# A minibinder against a VOC domain-containing protein

The target is a VOC domain-containing protein from the Terrabacteria group, possibly a single domain of it.

Target sequence: MTAPRFSAIGLVVADMAKSLAFYRALGLDIPAGADSEPHVEVTLPGGLRLMWDSVQTVHSFNPSWQAPVGSSRAALAFDCGSPQGVDEAFANLVGAGYEGGKQPWDAFWGQRYATLHDPDGNEVDLFAAA

Starting minibinder sequence: GPALDEETAARLAARAAMVAGDEIMERLDDDPDFTEEDWMSGFYRVVGKRKSPDGVELAVEFRSEYIVYLAEVSVSKDGDAEVRVTRIR

Predicted complex (target, then binder):
């Protein structure tokens, strides 16, 4: 008996080019030609897929979908390799005009930590072992 | 002089953002109005950016439930940084 295998995370995005630019700035290898596509995905190290669907694509099979409001209930977390990497990634993204959440700090659970918001308001966490 | 190349401008903007964050945090640490609610709700956003052959100027806003700070930072291509921080709200 084989249990279901966690294989992908999907994002619904209002502006594909803006979202992909954010994730490229975090180091994801996303082809430039993808910006005009209604569905994009990349395979991450380890085989997990990250997917972006335009709102139009989602409406084609779920016409009642609406963007959520309020605080994020999930986050994507990126291991930055070092505390300096956390600080640099945060500064790079905010300096490029993306919204920063909590600027880097030494969290009580033993990590250097920071938070960003992607263009659709999703929480993106930056961390490294302190 | 010639315009800054994109890589250099991005590096100076990242440095300006780091300076802005450090200076804003220093002011928040000393601000008696700064509460846990402000920490929990706070976010940073560039609200102004200007490039020139000599460097980058960045306006970075920290905005929370009750507090707003603006840091205006200039970073020269030679590495010198100047910052002015103002509490807006």
């Amino acid at each position: 008996m084989t249990a279901p295998r966690f294989s992908a995370i999907g994002l619904v995005v209002a502006d594909m080019a803006k979202s992909l630019a954010f994730y490229r700035a975090l180091g994801l290898d996303i082809p430039a030609g993808a910006d005009s596509e209604p569905h994009v995905e990349v395979t991450l190290p380890g085989g997990l897929r990250l997917m972006w669907d335009s709102v139009q694509t989602v409406h084609s099979f779920n016409p009642s979908w609406q963007a959520p409001v309020g605080s994020s209930r999930a986050a994507l977390a990126f291991d930055c390799g070092s505390p300096q990497g956390v600080d640099e990634a945060f500064a790079n993204l905010v300096g490029a005009g993306y919204e920063g959440g909590k600027q880097p700090w030494d969290a009580f659970w033993g990590q250097r930590y920071a938070t960003l918001h992607d263009p659709d308001g999703n929480e993106v966490d930056l961390f490294a072992a302190a | 002089g010639p315009a800054l190349d994109e890589e250099t401008a991005a590096r100076l903007a990242a440095r300006a953002a780091m300076v802005a964050g450090d200076e804003i945090m220093e002011r928040l640490d000393d601000d008696p109005d700064f509460t846990e609610e402000d920490w929990m709700s706070g976010f940073y956003r560039v609200v102004g950016k200007r490039k020139s052959p000599d460097g980058v100027e960045l306006a970075v806003e920290f905005r929370s439930e009750y507090i707003v700070y603006l840091a205006e930072v200039s970073v020269s291509k030679d590495g010198d940084a100047e910052v002015r921080v103002t509490r807006i709200r």

All structures and outcomes described here are computed by a structural model: they are plausible predictions, but none has been checked by experiment.

1. With p.Phe43Glu, predicted affinity decreases relative to the starting design, our first incumbent. Phe43, on the binder's first strand, rests against the target's Glu99, whereas the glutamate variant cannot be placed on the target with confidence. The mutation removes a broad packing surface and probably brings two negative charges together.

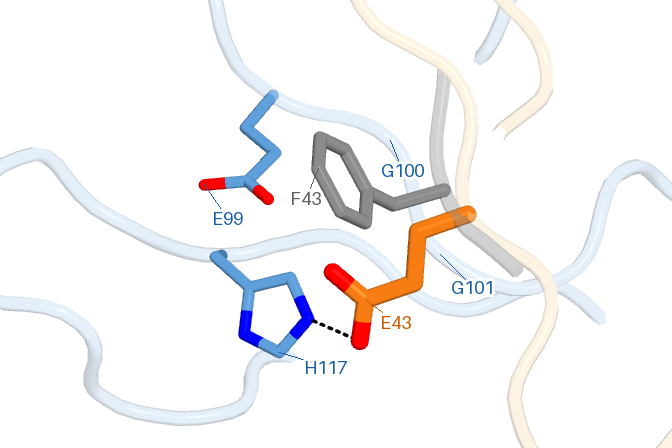
Binder mutation p.Phe43Glu near target Glu99 and His117, with the old side chain gray, the new one orange and target residues blue. Dashes in these pictures mark polar contacts in a single prediction; the text counts only contacts that most of the models share.

2. The p.Met18Arg variant is expected to be a much weaker binder. Met18, in the binder's first helix, lies against Ala91 on a target helix, and with arginine the model finds no reliable binding arrangement. An alanine methyl group offers nothing to a charged side chain, so this spot may suit a flexible, nonpolar one.

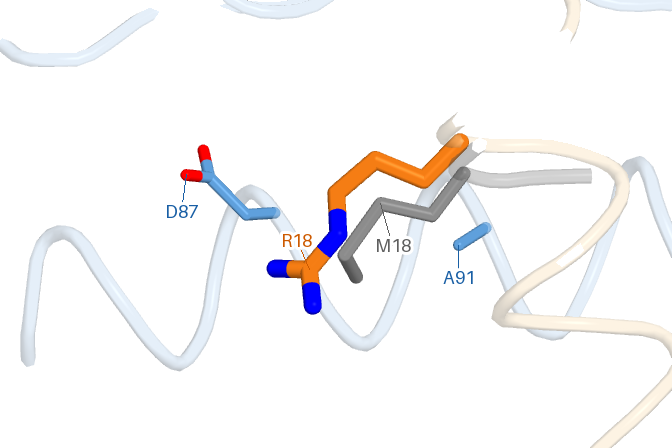
Binder mutation p.Met18Arg beside target Asp87 and Ala91.

3. Predicted binding is essentially unchanged by p.Met40Tyr, and the incumbent stays. Met40, in the binder's second helix, makes a backbone hydrogen bond to the target's Lys102, and tyrosine does the same. A bond made through the main chain can survive a change of side chain, which likely explains the tolerance.

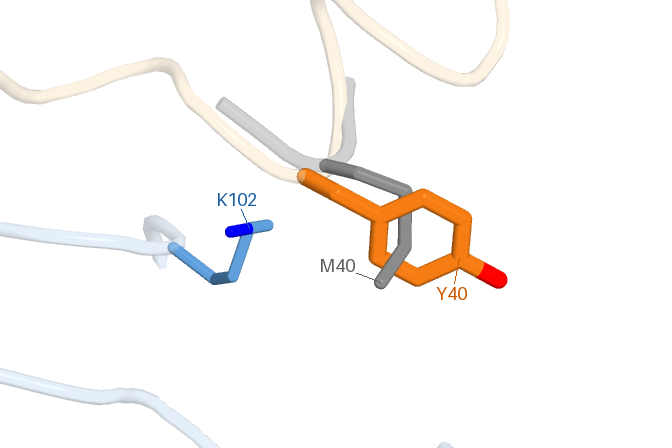
Binder mutation p.Met40Tyr beside target Lys102.

4. The modelled interface deteriorates sharply with p.Phe43Trp. The original phenyl ring contacts the target's Glu99, but the tryptophan variant has no dependable placement. Both residues are aromatic, so the difficulty may be shape: the wide, rigid double ring could be hard to accommodate here.

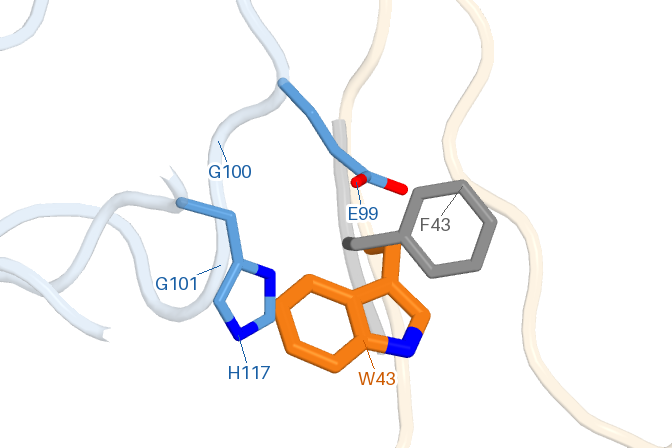
Binder mutation p.Phe43Trp near target Glu99, Gly100, Gly101 and His117.

5. The p.Tyr44Phe variant is far less likely to bind, by the model. Tyr44, on the binder's first strand, forms a backbone-to-backbone hydrogen bond with the target's Gly100, lies against Gly100 and Gln103, and hydrogen-bonds to Gln103. With phenylalanine, the whole docking becomes uncertain. Only a hydroxyl group has been removed, which suggests that the polar link to Gln103 is an important anchor.

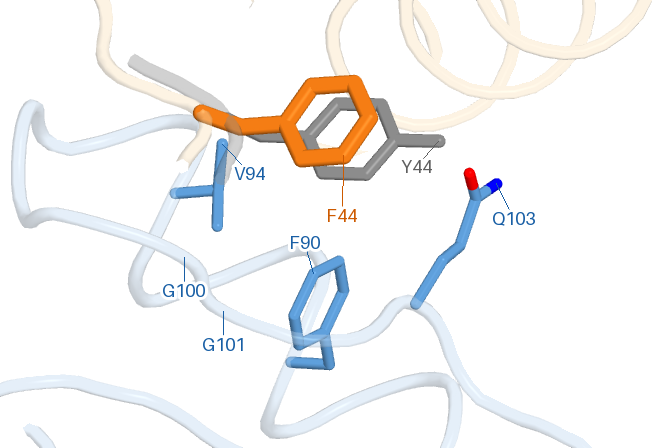
Binder mutation p.Tyr44Phe among target Phe90, Val94, Gly100 and Gln103.

6. Predicted affinity decreases greatly with p.Arg45Tyr. Arg45, the next residue along the binder's strand, only grazes the target's Glu99, yet the tyrosine variant yields no trustworthy complex. So light a contact does not explain so large an effect. The incoming ring may disturb the strand or its approach to the target.

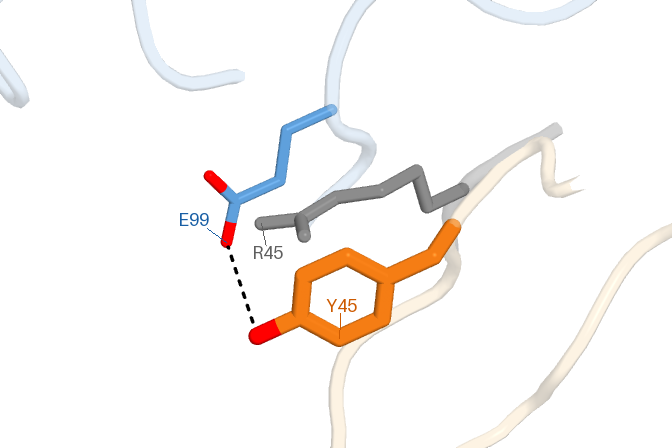
Binder mutation p.Arg45Tyr beside target Glu99.

7. The p.Phe43Tyr mutation leaves predicted binding about level and is not carried forward. Tyrosine sits against the target's Glu99 as phenylalanine does, and elsewhere the binder's Trp39 gains a backbone hydrogen bond to the target's Lys102. A single ring seems to fit with or without a hydroxyl, and the extra bond brings no evident benefit.

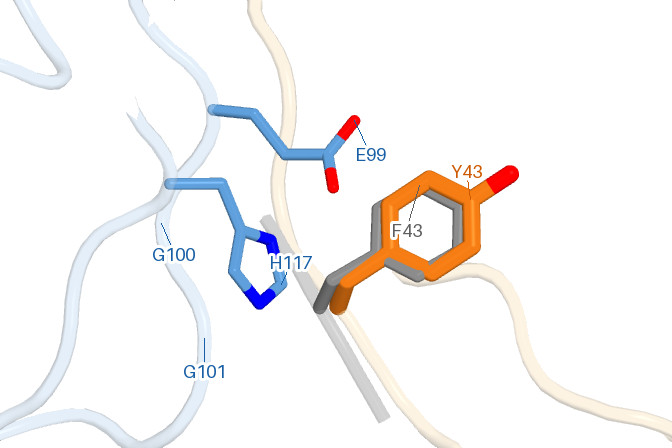
Binder mutation p.Phe43Tyr near target Glu99 and His117.

8. With p.Ala13Gln, the modelled interface is neither better nor worse, so alanine remains. Both side chains, projecting from the binder's first helix, touch the target's Gly95. The longer glutamine finds no additional partner, suggesting that this position has spare room but little to gain from filling it this way.

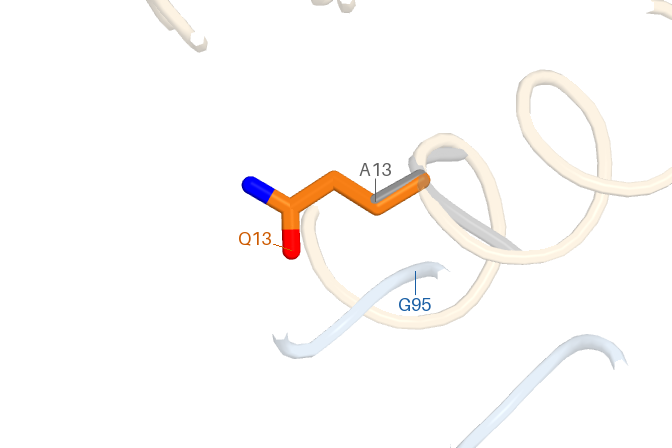
Binder mutation p.Ala13Gln beside target Gly95.

9. Predicted binding is reduced by p.Met25Ser. Met25, farther along the binder's first helix, leans on the target's Gln103, and the serine variant does not settle convincingly on the target. Serine is probably too short to replace that contact, and it is also less favorable in a helix than methionine.

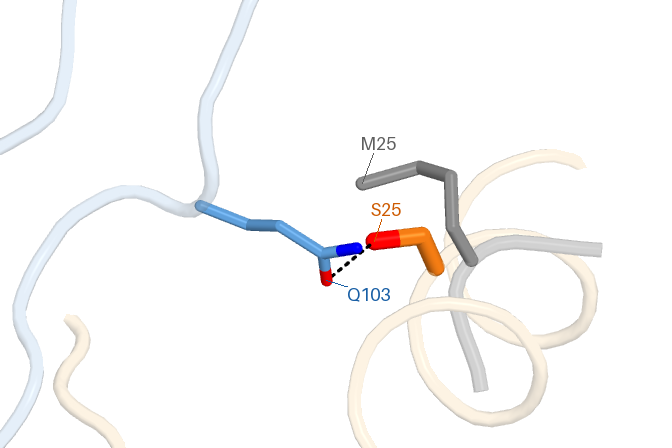
Binder mutation p.Met25Ser beside target Gln103.

10. Predicted affinity increases greatly with p.Phe43Arg, and this variant becomes the incumbent. Arginine keeps the packing against the target's Glu99, adds a salt bridge to it, and reaches the target's His117. Its long, slender side chain supplies both a contact surface and a complementary charge. That reading fits the earlier variants here: single rings only pack, tryptophan may be too wide, and glutamate carries the same charge as its neighbor.

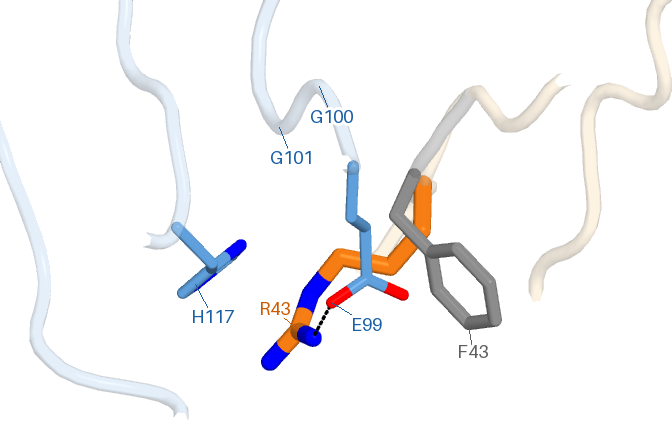
Binder mutation p.Phe43Arg near target Glu99 and His117.

11. The p.Met18Phe variant is expected to be a weaker binder than the new incumbent. Methionine fits against the target's Ala91, while phenylalanine makes only glancing contact with it. Taken with the arginine result, this suggests that being nonpolar is not enough at binder position 18, where methionine's ability to bend against the target helix may also matter.

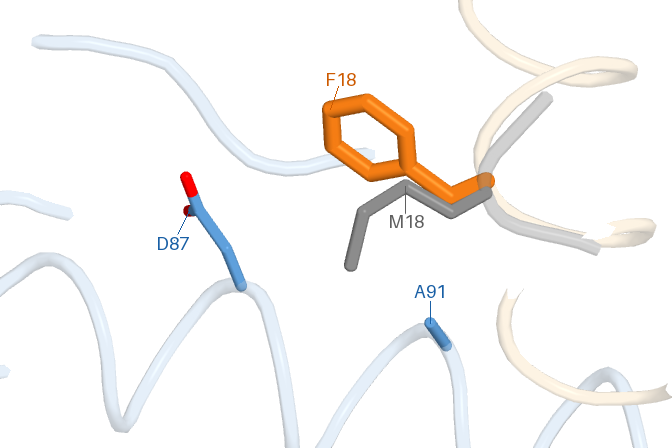
Binder mutation p.Met18Phe beside target Asp87 and Ala91.

12. With p.Val46Trp, the design is much less likely to bind, by the model. Val46, on the binder's first strand, nestles against the target's Val94 and Gly97, where a helix gives way to a loop. Tryptophan leaves the position of the binder unresolved. A site that suits a compact, branched side chain probably lacks room for a double ring.

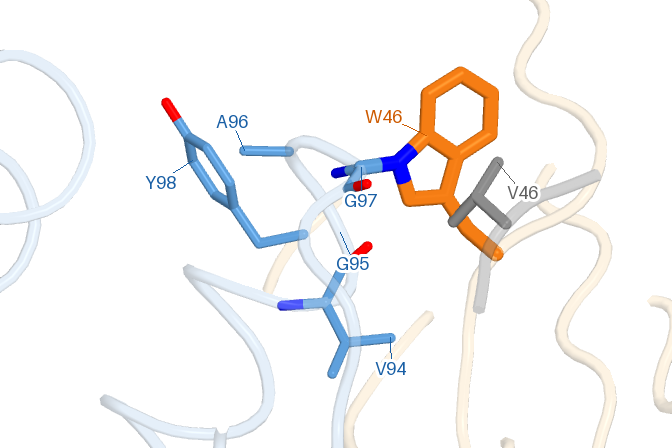
Binder mutation p.Val46Trp near target Val94, Gly95 and Gly97.

13. The p.Trp39Ile mutation makes the modelled interface deteriorate markedly. Trp39, in the binder's second helix, spans the target's Lys102 and Trp105, whereas isoleucine retains only the lysine contact. The lost aromatic packing is the likely cause. A broad indole ring can cover both a lysine chain and another ring, which a smaller aliphatic group would struggle to do.

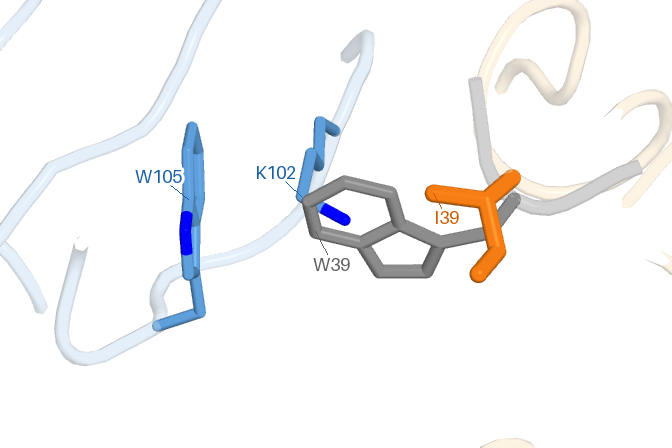
Binder mutation p.Trp39Ile beside target Lys102 and Trp105.

14. Predicted binding is strongly reduced with p.Ala14Pro. Proline touches the target's Ala91 and Asn92 just as alanine does, so the contacts do not account for the loss. The cause may lie within the binder's first helix, since proline lacks the backbone NH needed for helical hydrogen bonding and tends to introduce a kink.

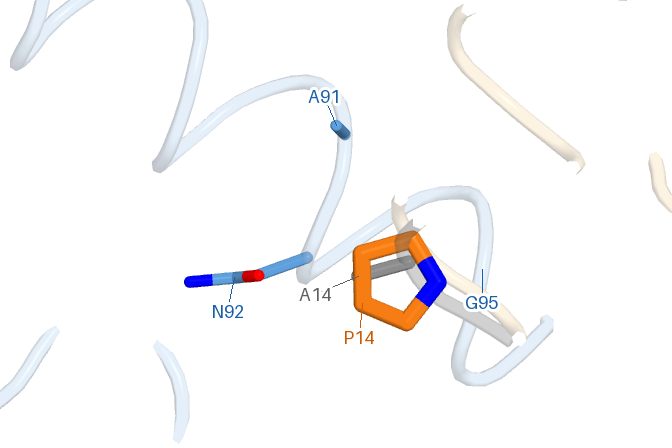
Binder mutation p.Ala14Pro near target Ala91, Asn92 and Gly95.

15. The modelled interface improves with p.Gly21Thr, which joins Arg43 in a new incumbent. Gly21, in the binder's first helix, makes a backbone hydrogen bond to the target's Gln103. Threonine gives up that bond and instead meets the target's Phe90. Its methyl group plausibly fills space that glycine leaves empty beside the ring, and this appears to outweigh the lost bond.

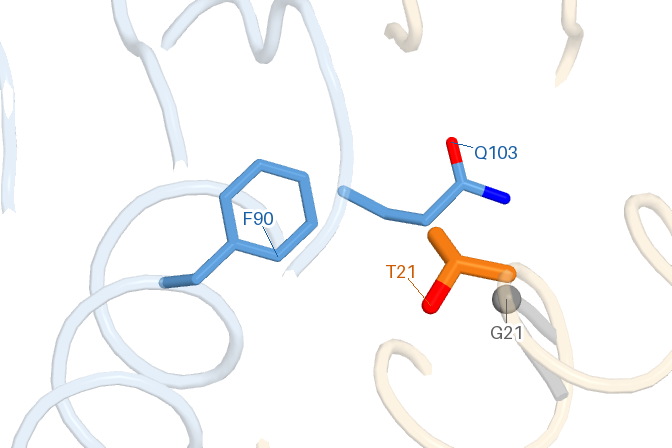
Binder mutation p.Gly21Thr beside target Phe90 and Gln103.

16. Predicted affinity decreases steeply with p.Gly42Leu. Gly42, in the loop before the binder's first strand, just brushes the target's Gly100 and Gly101, and the leucine variant has no well-defined bound position. That faint contact says little about the cause. Glycine may permit a backbone turn or a close approach that leucine prevents.

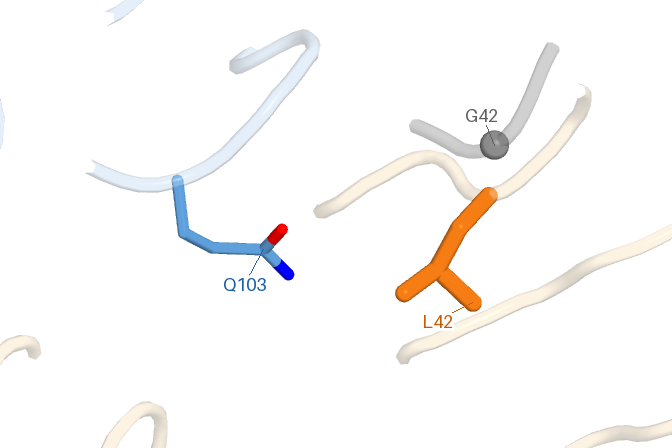
Binder mutation p.Gly42Leu near target Gln103.

17. The p.Thr21Asp variant is expected to be a far weaker binder. The binder's Thr21 lies against the target's Phe90, and with aspartate the model can no longer dock the binder reliably. The two side chains are similar in size, so charge is the likelier problem: a carboxylate is costly to remove from water and place beside a nonpolar ring.

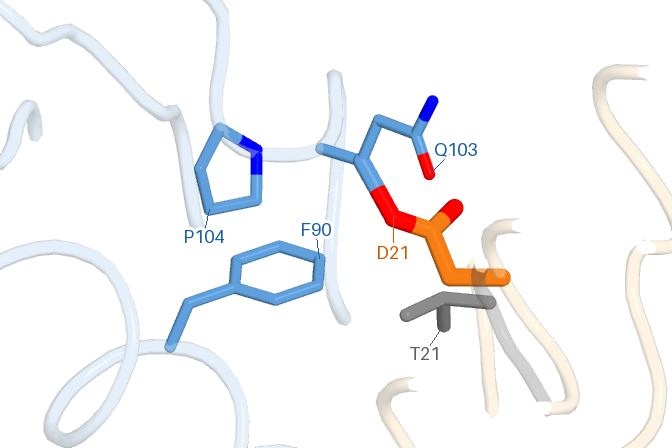
Binder mutation p.Thr21Asp near target Phe90, Gln103 and Pro104.

18. With p.Arg45Ala, predicted binding is about the same, and the incumbent is retained. The binder's Arg45 by now rests on the target's Glu99, while alanine makes no lasting contact. Elsewhere, the binder's Thr21 gains a backbone hydrogen bond to the target's Gln103. Arg45 thus seems dispensable, at least with Arg43 present. The earlier loss with tyrosine may reflect the added ring, although that variant also lacked Arg43.

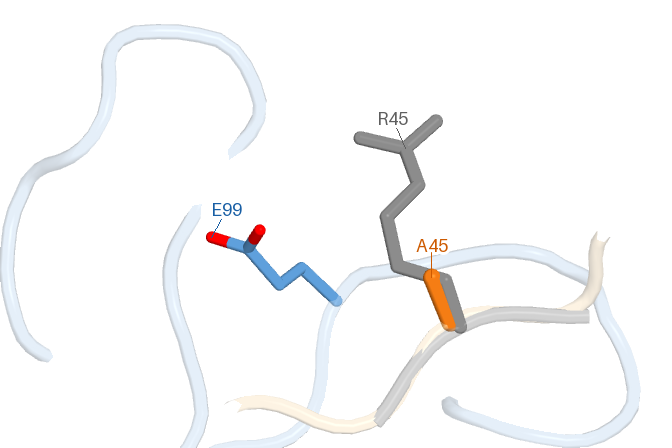
Binder mutation p.Arg45Ala beside target Glu99.

The best design overall is p.Gly21Thr/p.Phe43Arg. It is expected to be a much stronger binder than the starting design, and its interface is modelled with confidence.

Final minibinder sequence: GPALDEETAARLAARAAMVATDEIMERLDDDPDFTEEDWMSGRYRVVGKRKSPDGVELAVEFRSEYIVYLAEVSVSKDGDAEVRVTRIR

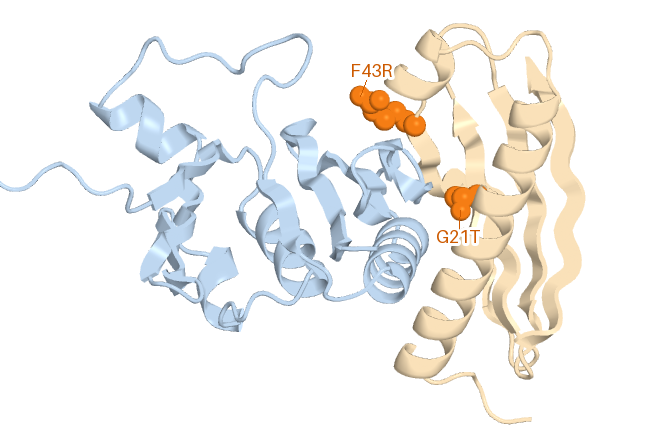
The final complex, with the target pale blue, the binder pale orange and the side chains changed by p.Gly21Thr/p.Phe43Arg as orange spheres.

For this target, the predictions favor a binder strand that pairs with the target backbone at Gly100 and carries specific polar groups. Binder position 44 needs tyrosine, whose hydroxyl appears to secure the link to the target's Gln103. Position 43 does best with arginine, which in the final model forms a salt bridge with the target's Glu99 and a hydrogen bond to its His117. Glycine at binder position 42 and a compact valine at 46, against the target's Gly97, are preferred to the larger residues tried.

From the binder's helices, the predictions favor packing matched to each site. Position 39 needs a broad aromatic side chain across the target's Lys102 and Trp105. Flexible methionines suit positions 18 and 25, against the target's Ala91 and Gln103 respectively, and a small, uncharged threonine suits position 21, against its Phe90. Alanine at binder position 14 keeps contact with the target's Ala91 and Asn92 while suiting the helix. Binder positions 13, 40 and 45 are more forgiving, accepting glutamine, tyrosine and alanine respectively.

The changes the predictions disfavor on the binder are negative charge at 21 or 43, arginine or phenylalanine at 18, proline at 14, and added bulk in the form of leucine at 42, tryptophan at 43 or 46, or tyrosine at 45. They also argue against trimming the side chains at 25, 39 and 44, where even the loss of Tyr44's hydroxyl greatly reduces predicted binding.